# Fitting a nanobody to YceI

A glutamate on a strand of the polyisoprenoid-binding protein YceI makes hydrogen bonds with three consecutive residues of the starting nanobody. All structures and outcomes here come from computation, not from experiment.

Target sequence: MAGREGTYELGPENGRLLVRTGRSGLGRRAGHDLVIEATRWNAVAEVREPVEESSVEVTVDVDGLEVREGTGGVKPLTDGDRAEIKENLRKVLDVRRHPAITFASGRVAGDAIEGDLTIMGRVKPVRVRAELEGDRVRGGATVTQSRWGIKPYSAFFGALRLADDVEVEFDIRLPA

Starting nanobody: EVQLVESGGGLVQAGGSLRLSCVASGIDISSNFMAWYRQPPGNERDWVATILRISSVYADSVKGRFTVSRDNAKNTLYLQMNSLEPEDTATYYCWDLNNEIWGQGTLVTVSS

Modelled complex:
Amino acid sequence: MAGREGTYELGPENGRLLVRTGRSGLGRRAGHDLVIEATRWNAVAEVREPVEESSVEVTVDVDGLEVREGTGGVKPLTDGDRAEIKENLRKVLDVRRHPAITFASGRVAGDAIEGDLTIMGRVKPVRVRAELEGDRVRGGATVTQSRWGIKPYSAFFGALRLADDVEVEFDIRLPA
Amino acid sequence: EVQLVESGGGLVQAGGSLRLSCVASGIDISSNFMAWYRQPPGNERDWVATILRISSVYADSVKGRFTVSRDNAKNTLYLQMNSLEPEDTATYYCWDLNNEIWGQGTLVTVSS
Repeated sequence: MAGREGTYELGPENGRLLVRTGRSGLGRRAGHDLVIEATRWNAVAEVREPVEESSVEVTVDVDGLEVREGTGGVKPLTDGDRAEIKENLRKVLDVRRHPAITFASGRVAGDAIEGDLTIMGRVKPVRVRAELEGDRVRGGATVTQSRWGIKPYSAFFGALRLADDVEVEFDIRLPA
Repeated sequence: EVQLVESGGGLVQAGGSLRLSCVASGIDISSNFMAWYRQPPGNERDWVATILRISSVYADSVKGRFTVSRDNAKNTLYLQMNSLEPEDTATYYCWDLNNEIWGQGTLVTVSS
């Protein structure tokens, strides 16, 4: 913390922002755990001492979400499968009207960041854990999709059905 | 009574500018996330811009031409629209994301 105070503008060149999904429902043995990467995002972070004076705002472009190969399932995802999943995410998240997902911190206490996550124009509180170690910020959050009215994704005759809870993970290096 | 009231719409030639206002009453919007949407004639309501606490986010179609801002002393949200195009013709609405309240709308018509 000391010696790292300042304003940082961060994006994919500084690290990774991932969403991990699980499987649920009747077809869960046949489906996959997915890793979805946000490939277009920007954050403005104010790192202060004491840490409680710090803040962060993040914007993620929904059309920048890309499906990466996950684990599980009876066969690997094809390029066609990944494209279909992305197209369904665009429909479910209503990308035309709500192309951006945003987070704005409110209260910072130790390694906990409480703030407001906006998806599909709906603002709900979430708790994020973030640990700064040297120049690295690592952490994550659990996001329960139904709180924003999101129907968990289901495709391929029910072979792929995502759990309501998704895990956000990030690993970001602050620039010098 | 809680209200958001938009104003400043009208007829403008392409290339022109307008500033829209959204005045809030019955609620304090100074700390809220606020947004502008627009509904072109015969179409669905499209997102235009959102103002957060320290940053603002814009639809690609309006980036560099539109600026969202607020005046907390007047409890008012603004949308400065420059370099207007006929495709910007729409009814513009403000939206309080925190309270989930729509304004009543103000019509903007951009002629060629």

That glutamate, target Glu57, meets the binder's CDR2 loop. CDR1 and CDR3 lie near target Asp116 and Val123, while the framework meets target Arg96 and Arg97. Numbering is sequential along each chain, without an antibody scheme. Every swap is in the binder, and each mutant is compared with the baseline, the best design so far.

## CDR2 and CDR3 on the target's strands

Binder Ser55 hydrogen-bonds to target Glu57 through both backbone and side chain. Does a mutant with tyrosine in place of Ser55 outperform the baseline?

No, it is predicted to underperform, and it finds no reliable pose. Tyrosine probably holds its hydroxyl too far out to replace serine's.

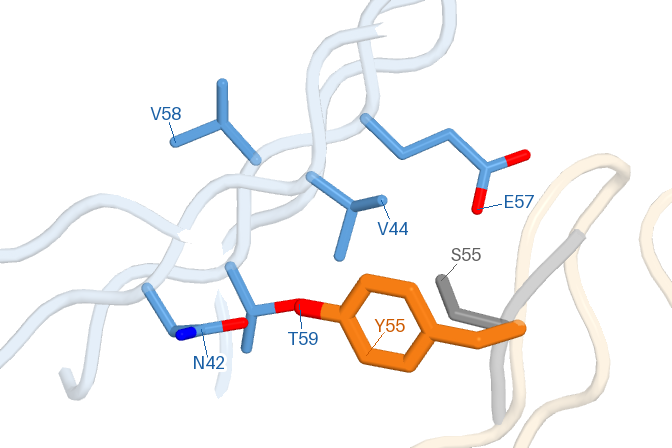
Tyrosine (orange) in place of Ser55 (gray), overlaid on the baseline pose, with target Val44, Glu57 and Thr59 in blue. Here and below, any dashes link polar atoms that lie close in one sampled model; the text counts only contacts that most of the models share.

Binder Asn98 only grazes target Asp116 and Val123. How would lysine in its place change engagement with the target?

Predicted engagement weakens, and the binder's placement becomes uncertain. The contacts do not explain this, since lysine could pair with the aspartate.

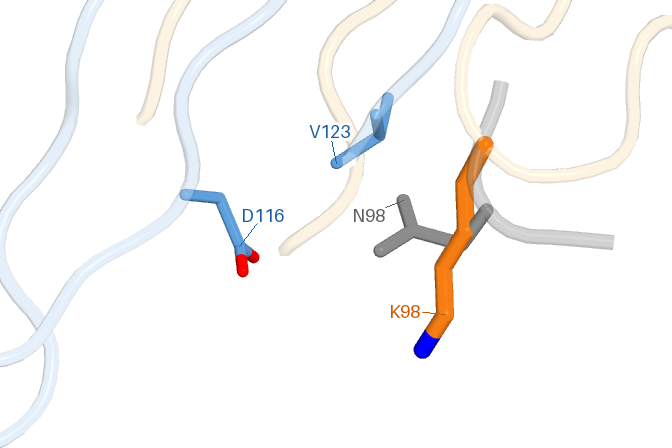
Lysine in place of Asn98, beside target Asp116 and Val123.

Binder Leu52 rests against target Glu57 and Thr102. Does the binder hold more tightly with histidine in place of Leu52?

No, modelled binding is weaker, with no clear pose. A flat, polar ring may fit poorly where leucine's branched hydrocarbon sat.

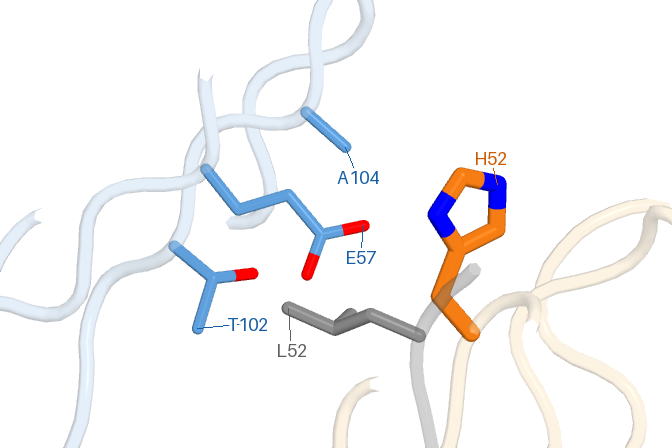
Histidine in place of Leu52, overlaid on the baseline pose near target Glu57, Thr102 and Ala104.

Leu52 therefore stays against those two residues. Is complex formation favoured or disfavoured by glutamine in its place?

It is disfavoured in the prediction, and again no dependable pose emerges. A flexible polar residue fails as the ring did, suggesting that leucine's hydrophobicity or shape matters.

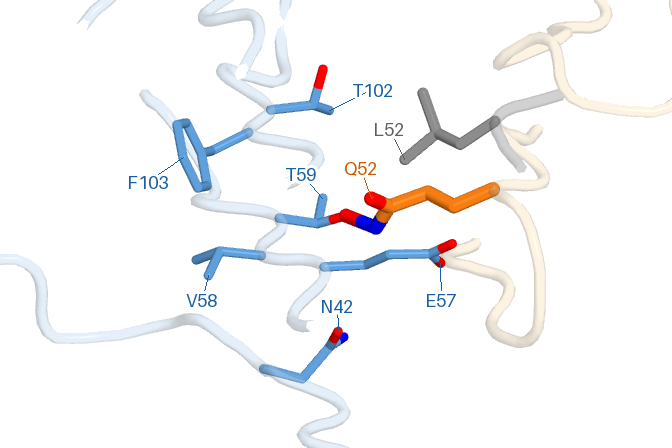
Glutamine in place of Leu52, near target Glu57, Thr59 and Thr102.

## The base of CDR3

Binder Trp95 makes only glancing contact with target Gly121. Does histidine in place of Trp95 improve binding?

Yes, predicted binding improves greatly, and this mutant becomes the baseline. His95 has no stable target contact. Binder Ser55 now packs against target Glu57, binder Leu97 shifts from target Val123 to Gly121, and binder Ile54 loses target Val44. The benefit seems indirect, perhaps because removing bulk lets the loops settle differently.

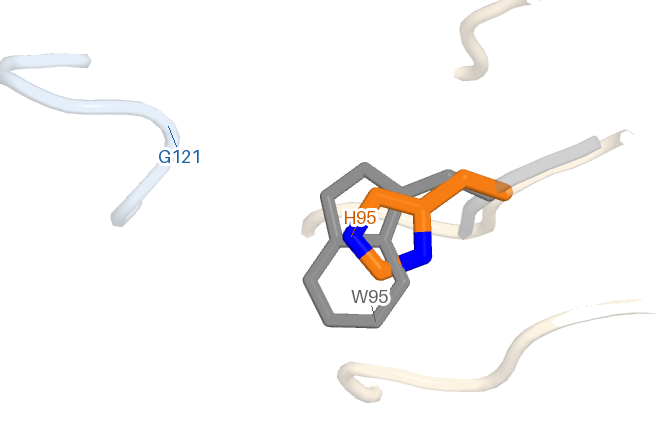
Histidine in place of Trp95, with target Gly121.

## Between target Glu57 and Asp116

Binder Arg53 now forms a salt bridge with target Asp116, bonds to the target backbone at Ala104 and Ser105, and reaches Glu57 with its own backbone. Does a mutant with phenylalanine in place of Arg53 outperform the baseline?

No, it is predicted to do far worse, and cannot be placed reliably. The likely reason is that phenylalanine's side chain offers neither charge nor hydrogen bond donors.

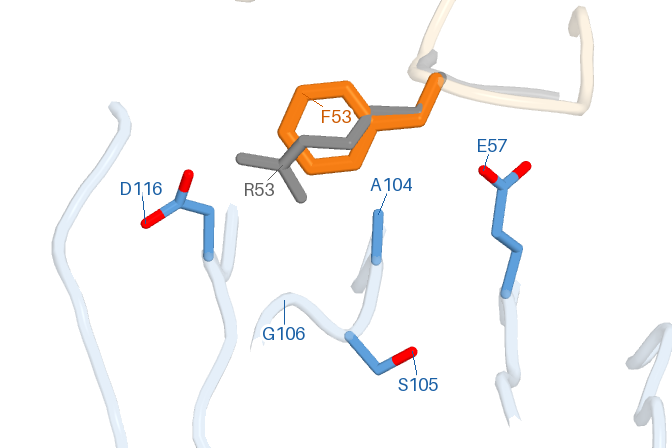
Phenylalanine in place of Arg53, overlaid on the baseline pose near target Glu57, Ala104, Ser105 and Asp116.

Binder Phe33 lies against target Ala104, Asp116 and Val123, and binder Asn98 skims the last two. Binder Ile54 touches target Glu57 and bonds to it through the backbone. How would tyrosine in place of Phe33, leucine in place of Ile54 and lysine in place of Asn98 together change engagement?

They strengthen predicted engagement, and all three enter the baseline. Tyr33 keeps the ring's contacts and adds a hydrogen bond to target Asp116, with which Lys98 forms a salt bridge. Leu54 keeps the backbone bond and spreads over target Val44, Glu46, Ser55, Val56 and Glu57. Binder Arg53 releases target Ala104 and Asp116, and binder Ser55 loses its packing against Glu57.

No single swap can take the credit. Lysine hurt when tried alone on the starting design, so its effect may depend on its surroundings.

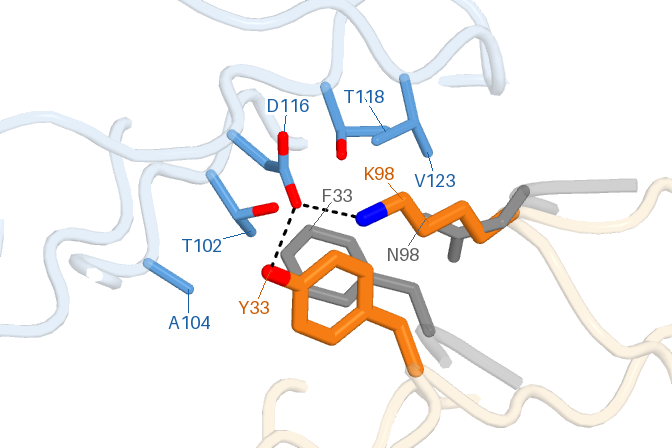
Tyrosine in place of Phe33 and lysine in place of Asn98, near target Ala104, Asp116 and Val123.

Binder Arg53 now pairs with target Glu46 and bonds to target Ser55 and Glu57. Binder Leu52 touches target Glu57 and Thr102, and binder Val57 touches target Thr59. Is complex formation favoured or disfavoured by phenylalanine in place of Leu52, valine in place of Arg53 and proline in place of Val57?

It is computed to be strongly disfavoured, with no trustworthy pose. Losing arginine's salt bridge is a plausible cause, but this mutant cannot separate the three swaps.

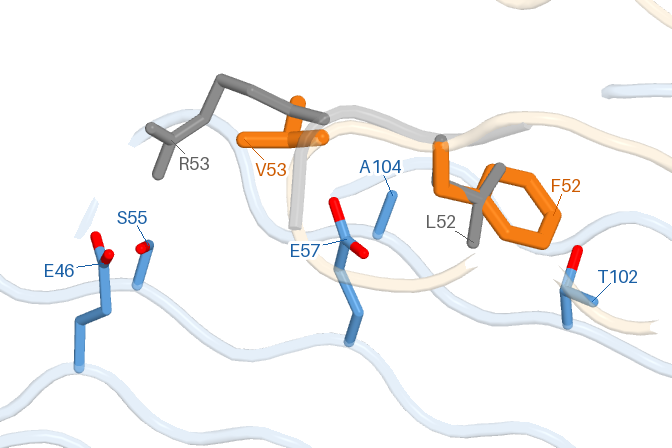
Phenylalanine in place of Leu52 and valine in place of Arg53, overlaid on the baseline pose near target Glu46, Glu57 and Thr102.

Binder Ser55 still makes its hydrogen bonds to target Glu57. Does threonine in place of Ser55 improve binding?

No, predicted binding is on a par, so serine stays. Threonine keeps those bonds and also touches target Val44. Its similarly placed hydroxyl probably does the same job, with little gained from the methyl group.

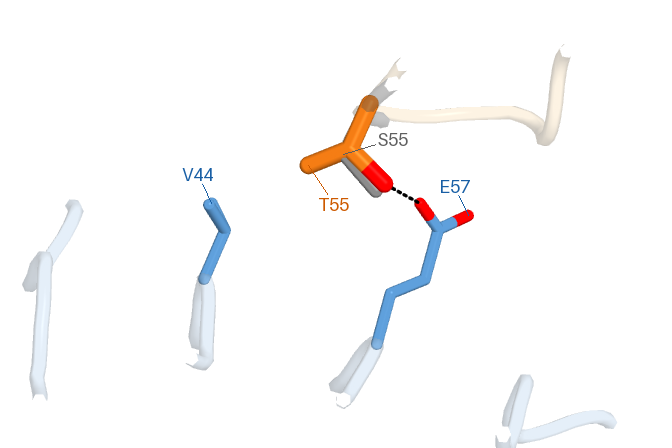
Threonine in place of binder Ser55, beside target Val44 and Glu57.

Binder Lys98 forms a salt bridge with target Asp116. Does a mutant with histidine in place of Lys98 outperform the baseline?

No, it underperforms by a wide margin in the model. His98 hydrogen-bonds to Asp116 and touches target Val123, but the salt bridge is gone. Binder Tyr33 moves its hydrogen bond from Asp116 to the backbone of target Ala104, and binder Leu54 loses target Val44. A shorter, mostly neutral side chain apparently cannot stand in for lysine here.

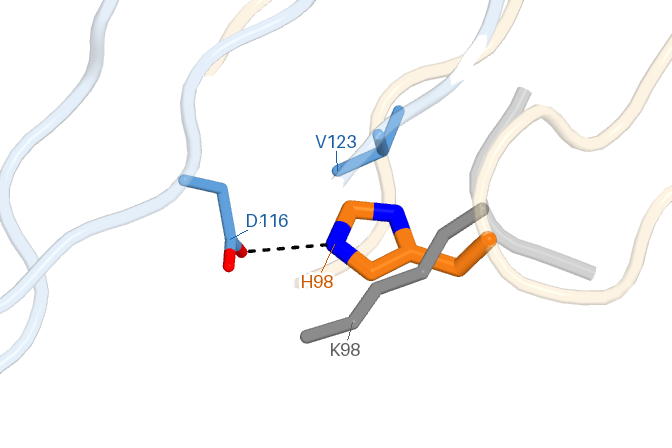
Histidine in place of Lys98, beside target Asp116 and Val123.

## The end of CDR2

Binder Val57 sits against target Thr59. How would proline in place of Val57, on its own, change engagement?

Modelled engagement strengthens, and proline joins the baseline. It keeps the Thr59 contact, while binder Trp47 gains a backbone-to-backbone hydrogen bond with target Arg97. Proline's ring may hold this segment in a useful shape. The earlier failure that included proline therefore probably arose at position 52 or 53.

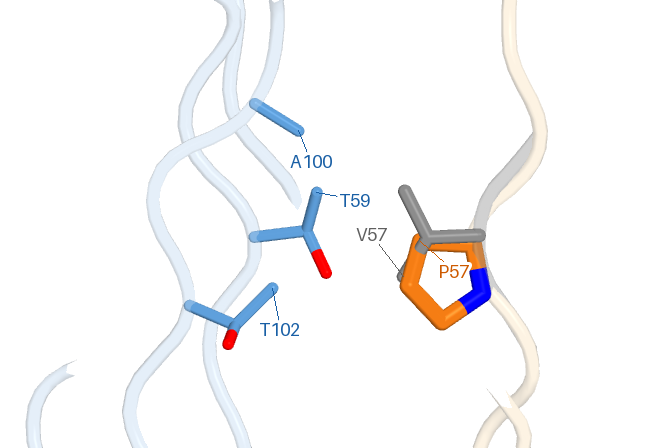
Proline in place of Val57, near target Thr59, Ala100 and Thr102.

## Across the three loops

Binder Tyr33 covers target Ala104, Asp116 and Val123 and hydrogen-bonds to Asp116. Binder Lys98 pairs with that aspartate and touches Val123, while binder Leu97 brushes target Gly121 and Val123. Is binding tighter with phenylalanine in place of Tyr33, threonine in place of Leu97 and tyrosine in place of Lys98?

No, it is expected to be weaker. Phe33 retains Ala104 and Asp116, and Thr97 and Tyr98 both lean on Val123. This packing probably cannot repay the lost hydrogen bond and salt bridge, though each swap's share is unknown.

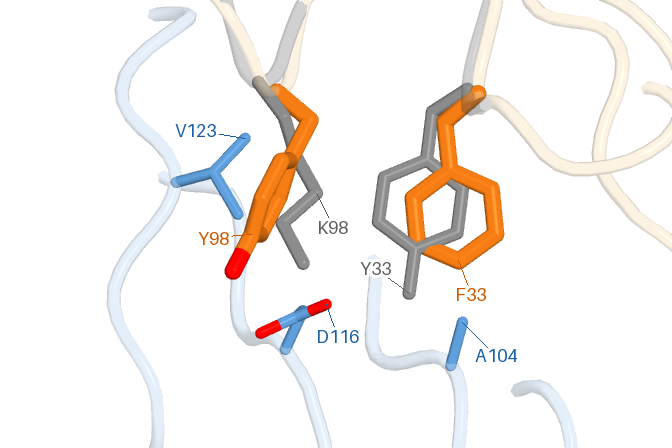
Phenylalanine in place of Tyr33 and tyrosine in place of Lys98, near target Ala104, Asp116 and Val123.

Binder Leu52 touches target Glu57, binder Arg53 holds target Glu46, Ser55 and Glu57, and binder Lys98 meets target Asp116 and Val123. Is complex formation favoured or disfavoured by tyrosine in place of Leu52, threonine in place of Arg53 and histidine in place of Lys98?

The prediction strongly disfavours it, and no convincing pose remains. Removing positive partners from both Glu46 and Asp116 is a likely cause, and the larger ring at 52 may contribute.

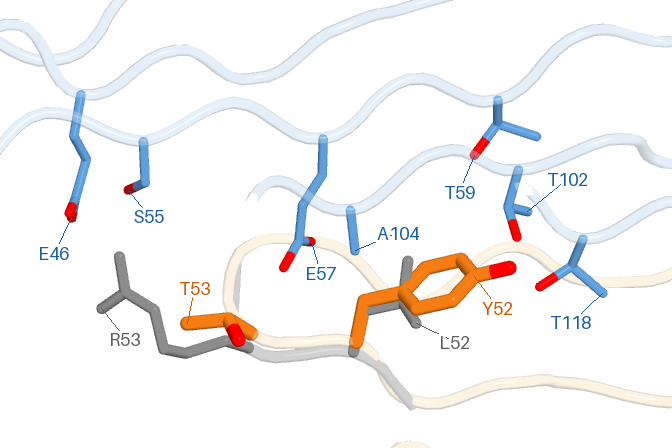
Threonine in place of Arg53 and tyrosine in place of Leu52, overlaid on the baseline pose near target Glu46, Ser55 and Glu57.

With proline now nearby, binder Ser55 retains its bonds to target Glu57. Does threonine in place of Ser55 improve binding in this setting?

No, computed binding is again about level, and serine remains. Threonine preserves the bonds and adds contact with target Val44, suggesting that either small hydroxyl residue serves.

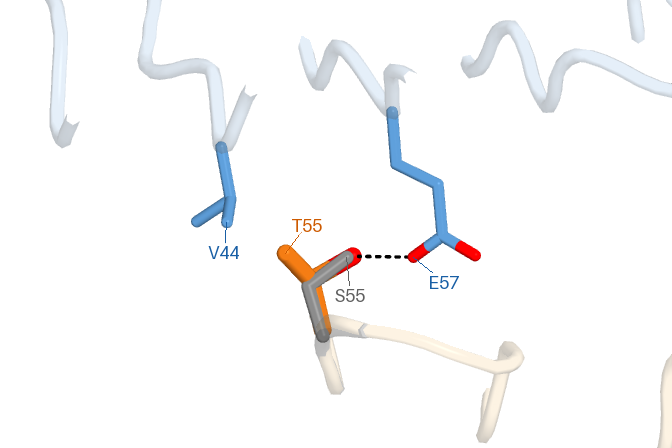
Threonine in place of binder Ser55, with target Val44 and Glu57.

Binder His95 has no lasting contact with the target. Does a mutant with glutamine in place of His95 outperform the baseline?

No, they are predicted to perform alike, so histidine stays. Gln95 also lacks a steady contact, although binder Leu97 gains packing against target Val123. The earlier gain here probably came from removing tryptophan.

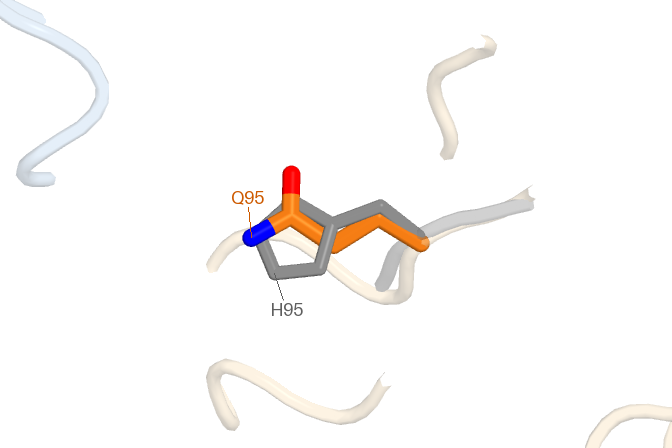
Glutamine in place of His95, with no target residue close enough to show.

## The whole interface

The best design carries Tyr33, Leu54, Pro57, His95 and Lys98. It is predicted to bind far better than the start, with a confidently modelled interface.

Final nanobody: EVQLVESGGGLVQAGGSLRLSCVASGIDISSNYMAWYRQPPGNERDWVATILRLSSPYADSVKGRFTVSRDNAKNTLYLQMNSLEPEDTATYYCHDLKNEIWGQGTLVTVSS

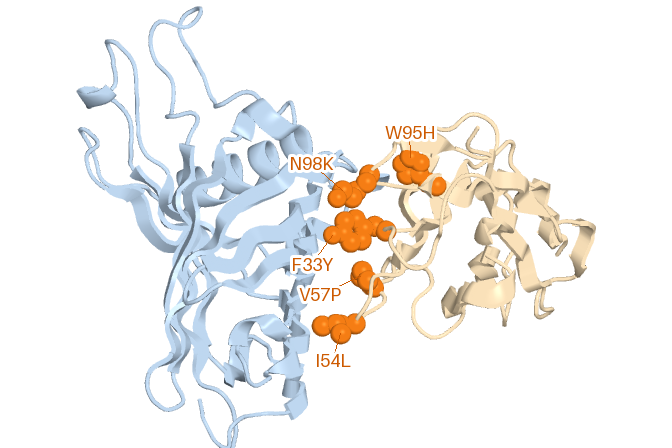
The final complex, with the target pale blue, the binder pale orange and the side chains that differ from the start as orange spheres.

Around target Glu57, the predictions favour backbone hydrogen bonds from binder positions 53 to 55, with leucine at 52, arginine at 53 facing target Glu46, serine or threonine at 55, and proline at 57. Leucine at 54 is favoured as part of a set with tyrosine at 33 and lysine at 98, which give target Asp116 a hydrogen bond and a salt bridge.

In the framework, binder Glu44 and Asp46 pair with target Arg97 and Arg96, binder Trp47 covers target Pro99 and Ala100, and binder Asp60 sits near the like-charged target Asp61. No mutant tests these positions.

The predictions argue against polar replacements at 52, tyrosine at 55, tryptophan at 95, and giving up the positive charge at 53 or 98 once its salt bridge has formed.